Binder variants against a phosphohistidine phosphatase

The target is phosphohistidine phosphatase from Actinomycetes.

Target sequence: MSRRLVVMRHAKAEQEGPTDFERPLADRGRRDAADAGRWLAGEGIAPGHALVSAALRTRETWEAVAAGASWALEPDVDRGLYAAGPETALDLIRLTPDTVGTLIVIGHNPTMAYLAQLLDSGEGDPPVPDALAGGFPTSAVAVFSYDGAWVDLGPGSADLVAAYVGRG

Starting binder, the first baseline: SNAPPTPEEQRYLAIARPLLKAFAESLSAEEDDDESEENKARIRRNAAALAEFLAEARKVSKRLMELIARLAEKVFNEVAASH

Folding the sequences together gives this model.
């Protein structure tokens, strides 16, 4: 079964908020995330499931991406992603039902940046995308093709097929 | 497999640990994309070094990549705890 995994870091947030968990997106971040959403739609990507960290900045990133892409999907908001390391994040992704053909995950660095490097088989079409070379900056997106069950997703098991950095 | 790392795997893990630490530390500050050019350059260097290492490790075995992923979890937790 051919699947798509989209790994995305949240967009630019305000440096301050009531707590770190509650830092909202900056205006620039909202535009960048919407731009990433338009790009994803232009690539023909339409997720059946969205796994989104419960932090305000990741939830707001999802809202802007979905608006930019014209997606009506409700996200699965997960508190565990807020402080997840890469193995924990991967375990959460592995719980995705096999009926889902395309998953988008929106989280935080360093975990999102590392996952984008870890999952890559090295067999994909290899541009040198600013997203990976730049340390996976805010609104960075990596798109993988994957031919296995979600439970079997692992290091080197997916092909990086596209990457982008949202800048609106 | 649950076997202890082989000597070859131990060598890769010893190389991986400082690369993973530098990668995580350079990315621990949120919103770095608008920060100093020095910080952005450090991020690029650390990301490239890790990517190059992972490309070589992938050629060795799937098991080595799994061991590196488990090490990354430990390293990232240690970096987070030091902040």
């Amino acid at each position: 079964m051919s699947r798509r995994l989209v790994v995305m870091r949240h967009a630019k947030a305000e440096q301050e908020g009531p707590t770190d968990f509650e830092r909202p997106l900056a205006d620039r971040g909202r535009r960048d995330a919407a731009d990433a959403g338009r790009w994803l739609a232009g690539e023909g990507i339409a997720p059946g499931h969205a796994l989104v960290s419960a932090a305000l900045r990741t939830r707001e990133t999802w809202e802007a991406v979905a608006a930019g892409a014209s997606w009506a999907l409700e996200p699965d908001v997960d508190r565990g992603l807020y402080a997840a390391g890469p193995e924990t994040a991967l375990d959460l992704i592995r719980l995705t039902p096999d009926t889902v053909g395309t998953l988008i995950v929106i989280g935080h660095n360093p975990t999102m940046a590392y996952l984008a490097q870890l999952l890559d088989s090295g067999e994909g079409d290899p541009p040198v995308p600013d997203a990976l070379a730049g340390g996976f900056p805010t609104s960075a997106v990596a798109v993988f093709s994957y031919d296995g069950a979600w439970v079997d997703l692992g290091p080197g098991s997916a092909d990086l097929v596209a990457a982008y950095v949202g800048r609106g | 497999s649950n076997a202890p790392p082989t000597p070859e795997e131990q060598r890769y893990l010893a190389i991986a640990r400082p690369l993973l630490k530098a990668f995580a530390e350079s990315l621990s500050a949120e919103e770095d994309d608008d920060e100093s050019e020095e910080n952005k350059a450090r991020i690029r260097r650390n990301a490239a070094a890790l990517a190059e290492f992972l490309a070589e490790a992938r050629k060795v075995s799937k098991r080595l990549m799994e061991l590196i992923a488990r090490l990354a979890e430990k390293v990232f937790n240690e970096v987070a705890a030091s902040h």

All structures and outcomes here are computed rather than measured, so read every effect on binding as a prediction.

1. How does E66→D, in the binder's third helix, compare with the baseline? Result: The variant ranks about the same. E66 rests against target P155, which the shorter aspartate only grazes. With the negative charge retained, the extra reach seems to matter little, and the baseline keeps E66.

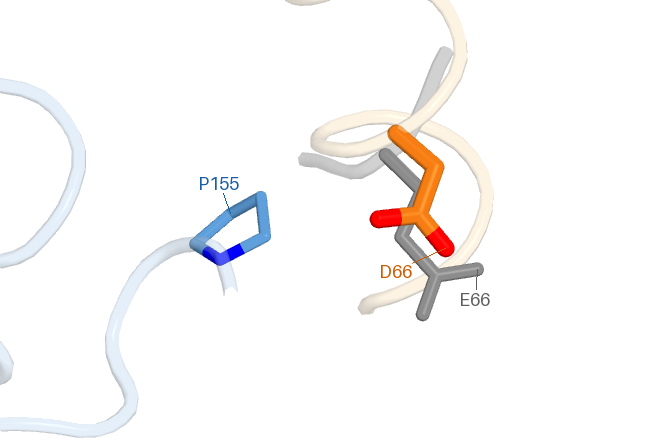
E66→D beside target P155, with the old side chain in gray, the new one in orange and the target in blue. Each close-up shows one of several predicted models, with close polar atoms joined by dashes; only those that persist from model to model count as bonds in the text.

2. What happens when E73→R reverses a charge in the third helix? Result: It ranks worse, so E73 stays. The glutamate lies against target G85 and E87, hydrogen bonding to the backbone of E87 and T88 and to the T88 side chain. Arginine trades those bonds for a salt bridge with target E87, while binder E31 gains one with target R57. The new charge pairs apparently cannot replace the hydrogen bonds.

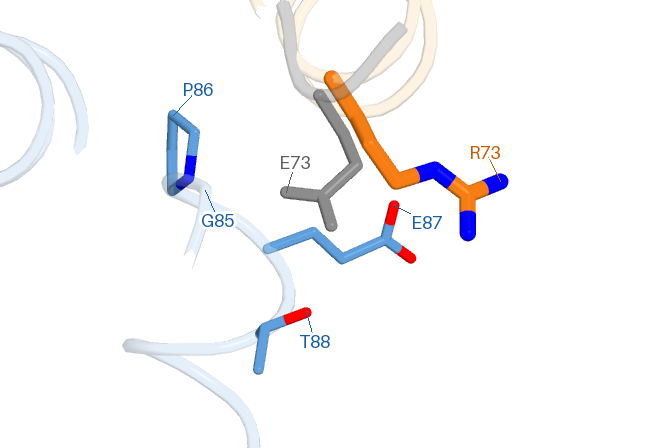
E73→R with target G85, P86, E87 and T88.

3. What does D33→W do in the loop after the binder's first helix? Result: The ranking is essentially unchanged. D33 makes a hydrogen bond to target T138 and a salt bridge with target R167, whereas tryptophan finds no lasting partner. These loop contacts look dispensable, and the edit is not carried forward.

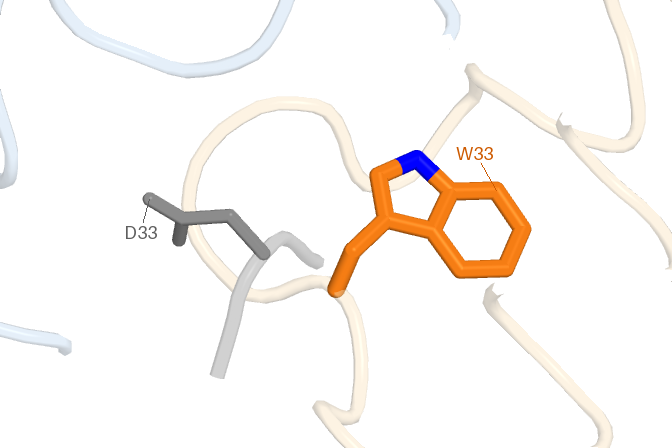
D33→W, with the old binder laid onto the new pose and no target residue near enough to draw.

4. How does D34→V, in the same loop, fare? Result: It ranks level with the baseline, which stays as it is. The salt bridge from D34 to target R28 gives way to a faint touch between valine and target Q15. Binder E73 also loses its bond to the backbone of target T88. Neither lost interaction appears essential.

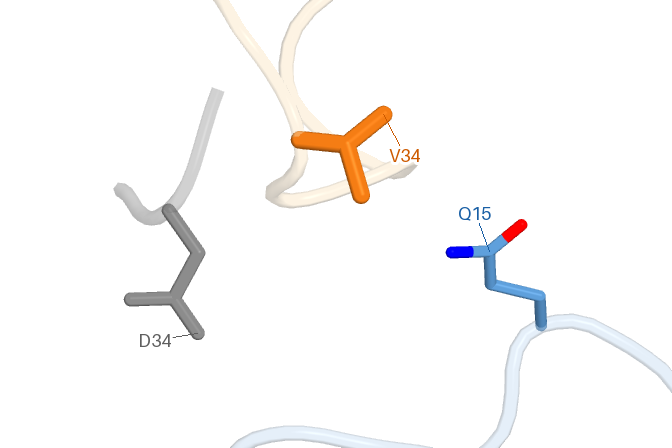
D34→V near target Q15, with the old binder overlaid on the new pose.

5. What follows from R58→G in the binder's second helix? Result: This variant ranks worse and is set aside. R58 hydrogen bonds to the backbone of target D120 and S121 and leans on S121, while glycine makes no consistent contact. The cost could come from the missing contacts or from glycine's tendency to loosen a helix, and this variant alone cannot separate the two.

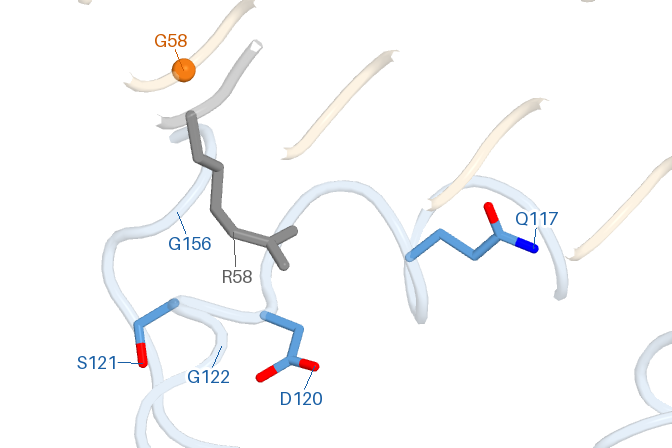
R58→G with target Q117, D120, S121, G122 and G156.

6. Where does D32→R, at the end of the first helix, place the design? Result: It ranks far better and becomes the baseline. Neither side chain holds a contact with the target, so direct interactions do not explain the gain. Its neighbors change instead: binder E31 gains salt bridges with target R9 and R57, and binder D33 gains a hydrogen bond to target Q15. One plausible reading is that a positive charge amid the binder's acidic run, E30 to E35, eases local repulsion and lets E31 settle against the target's arginines.

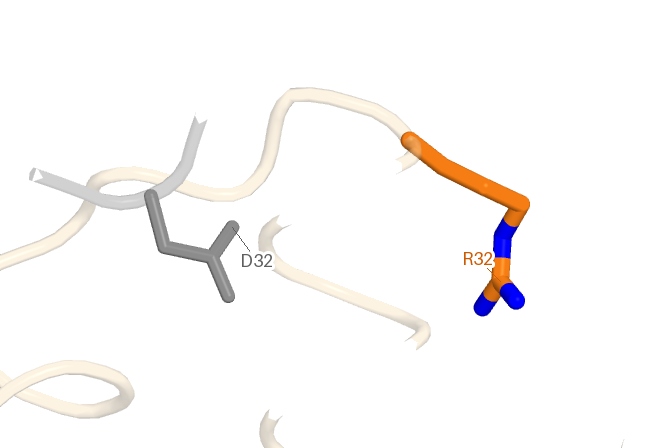
D32→R, with the old binder superimposed on the new pose and no target residue within drawing distance.

7. What is the effect of E31→H, one position earlier in that helix? Result: The variant ranks far worse, and E31 is retained. In the baseline, E31 forms salt bridges with target R9 and R57 and hydrogen bonds with target H10 and H108. Histidine sustains none of these, and binder D33 also loses a salt bridge with target K12. This cluster of arginines and histidines seems to call for a carboxylate, which a largely neutral ring cannot mimic.

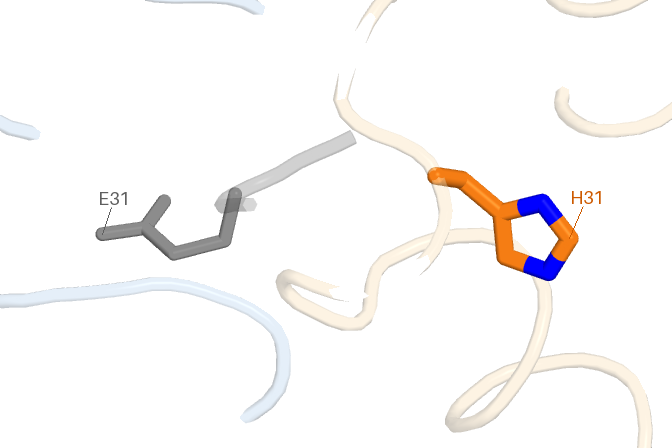
E31→H, with the old binder laid over the new pose and no target residue close enough to show.

8. How does R44→K, in the second helix, rank? Result: About the same as the baseline, which keeps R44. Both side chains only brush target A133 and G134. Exchanging one long, positive residue for another leaves this marginal contact much as it was.

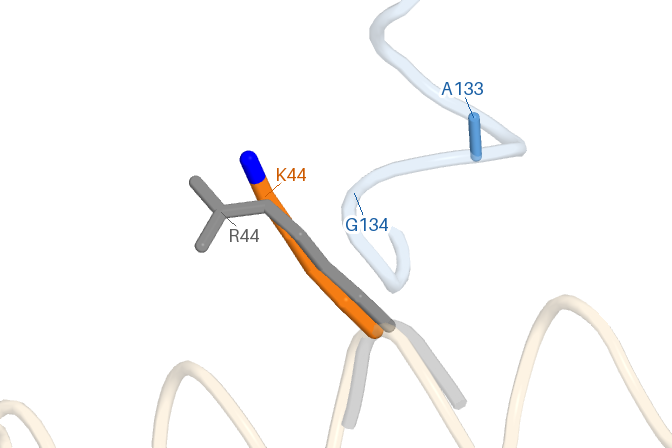
R44→K beside target A133 and G134.

9. What happens when E73→M puts a nonpolar side chain in the third helix? Result: The design ranks worse, and the edit is dropped. Methionine fits against target P86, E87 and L118 but gives up the hydrogen bonds to the target's E87 backbone and T88 side chain. Packing also shifts along the binder's first helix, where A24 moves from target P110 to Y114, and binder L27 leaves target N109 and G135 for A113. As with arginine here, the missing hydrogen bonds are the likely cost.

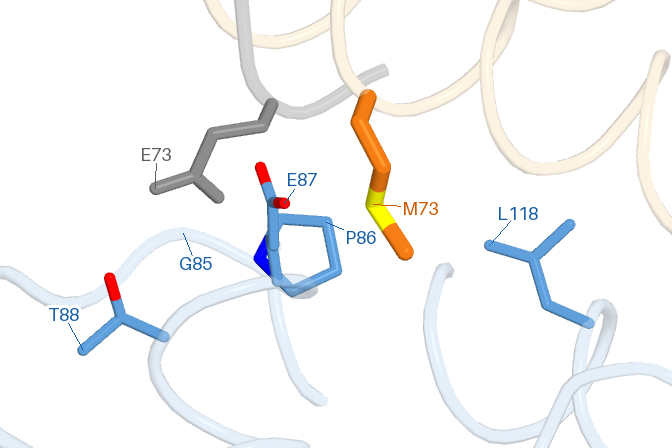
E73→M with target G85, P86, E87, T88 and L118.

10. How does A69→L, a turn earlier in the third helix, compare? Result: It ranks better, and L69 joins R32 in the baseline. Alanine touches target L118, whereas leucine spans target P86, E87 and P155. Binder L54 now meets target L118. Around target Y114, binder L20 gains a backbone hydrogen bond and binder A24 gains packing, while binder L50 and F76 lose contact. Leucine probably fills the space between the target's prolines more fully, though the surrounding rearrangement may contribute.

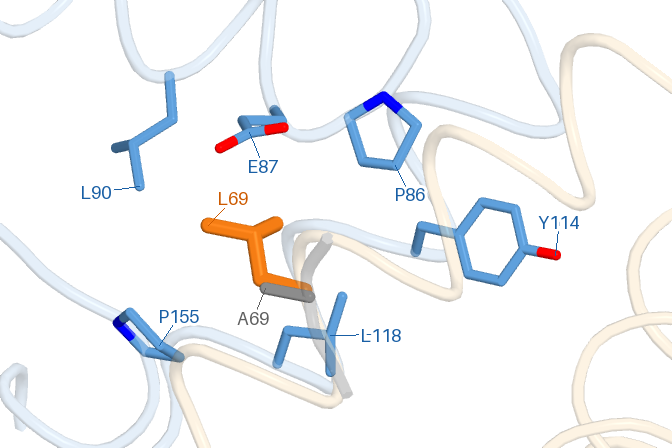
A69→L among target P86, E87, L90, Y114, L118 and P155.

11. What comes of E35→W in the loop after the first helix? Result: There is no real change in rank, and E35 stays. Its salt bridge with target K12 disappears, and tryptophan merely skims target K12 and T138. The large ring apparently finds no pocket, and the lost charge pair seems to cost little.

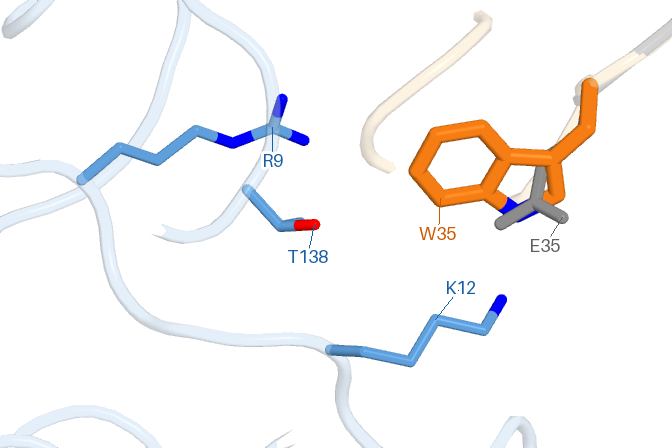
E35→W with target R9, K12 and T138.

12. How does the design respond to R58→A in the second helix? Result: It ranks about the same, so the baseline keeps R58. Alanine gives up the hydrogen bond to the backbone of target D120 and the packing against target S121. Since glycine also removes the contacts here but ranks worse, helix stability is the likelier explanation for its penalty. That inference is tentative, because the two variants come from different baselines.

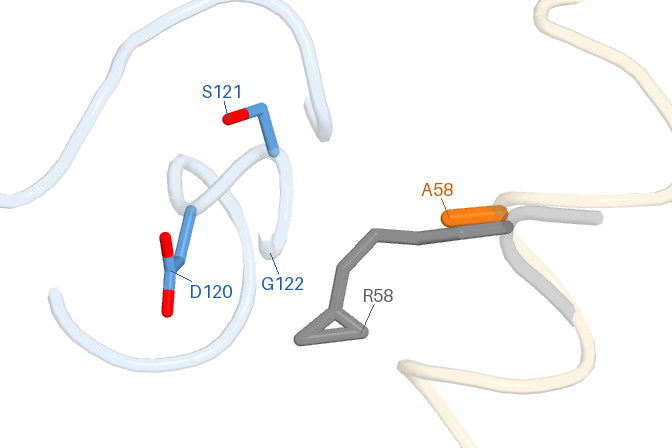
R58→A with target D120, S121 and G122.

13. What does shortening a loop side chain through E35→D do? Result: The ranking holds steady, and the edit is not adopted. Aspartate keeps the negative charge but no longer pairs with target K12 or settles on another partner. Together with the tryptophan variant, this suggests that the salt bridge is optional.

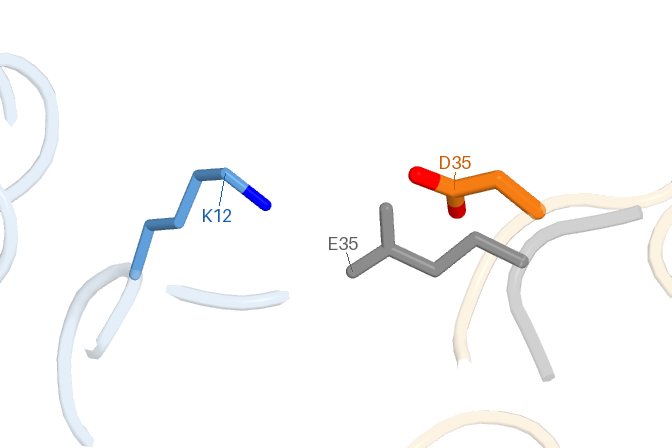
E35→D beside target K12.

14. Where does A72→G, in the third helix, rank? Result: Roughly alongside the baseline, which retains A72. Alanine sits against target Y114, while glycine has only glancing contact with target P86 and Y114. Binder L20 loses its bond to that tyrosine and binder A24 its packing, but binder L50 regains contact and the backbone of binder I68 forms a hydrogen bond to it. These exchanges may offset one another, and glycine evidently does not carry a penalty at every helical position.

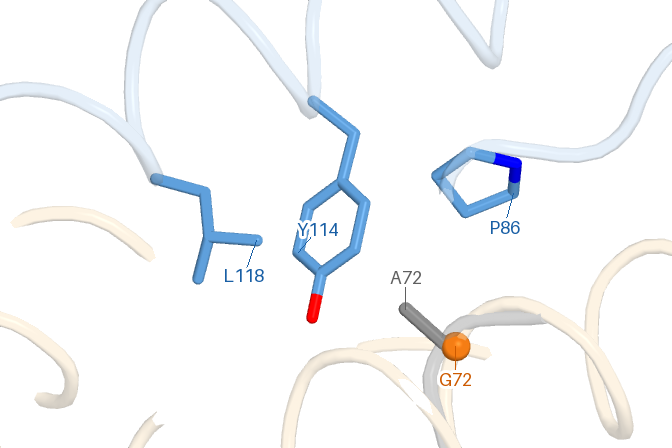
A72→G with target P86, Y114 and L118.

15. What happens when E73→N places a neutral amide in the third helix? Result: The variant ranks about the same, and E73 remains. Asparagine loses the bond to the side chain of target T88 but keeps those to the backbone of target E87 and T88, and it nestles against target G85, P86 and E87. Binder I43 also picks up contact with target G135. Set beside arginine and methionine, this suggests that hydrogen bonding to the target backbone matters more here than negative charge.

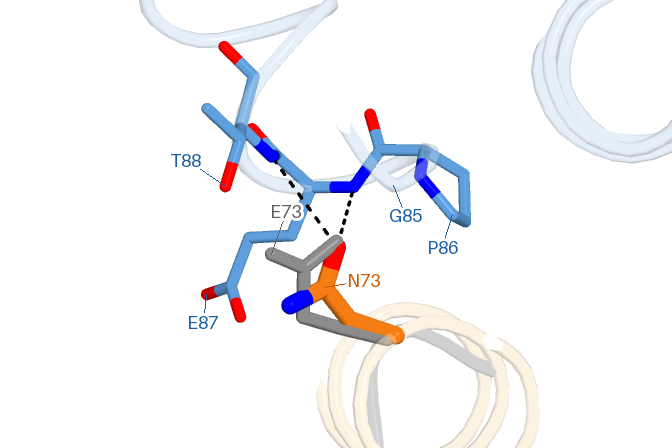
E73→N with target G85, P86, E87 and T88.

The best design overall carries D32→R and A69→L. It ranks far better than the starting binder, and its interface is predicted with confidence.

Final sequence: SNAPPTPEEQRYLAIARPLLKAFAESLSAEERDDESEENKARIRRNAAALAEFLAEARKVSKRLMELILRLAEKVFNEVAASH

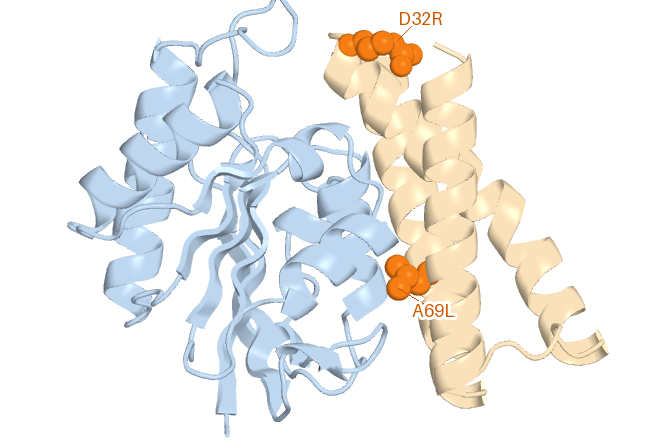
The final complex, with the target in pale blue, the binder in pale orange and the side chains from D32→R and A69→L as orange spheres.

The predictions favor a binder with two polar anchors. One is glutamate at binder position 31, facing target R9, R57 and H10, and apparently helped indirectly by arginine in place of aspartate at binder position 32. The other is a hydrogen bond acceptor at binder position 73, either glutamate or asparagine, against the backbone of target E87 and T88.

They also favor leucine over alanine at binder position 69, between target P86, E87 and P155. Further modeled packing comes from binder L20, F23, A24 and L27 around target P110 and Y114, binder L50 and L54 against target Q117, and binder F76 along target A83 to P86, although no variant tests those binder residues.

The edits to avoid, on these predictions, are histidine at binder position 31, arginine or methionine at 73, and glycine at 58, where alanine suffices. Binder positions 33, 34, 35, 44, 66 and 72 tolerate the replacements tried, so a modeled contact, even a salt bridge, does not by itself show that a position matters to predicted binding.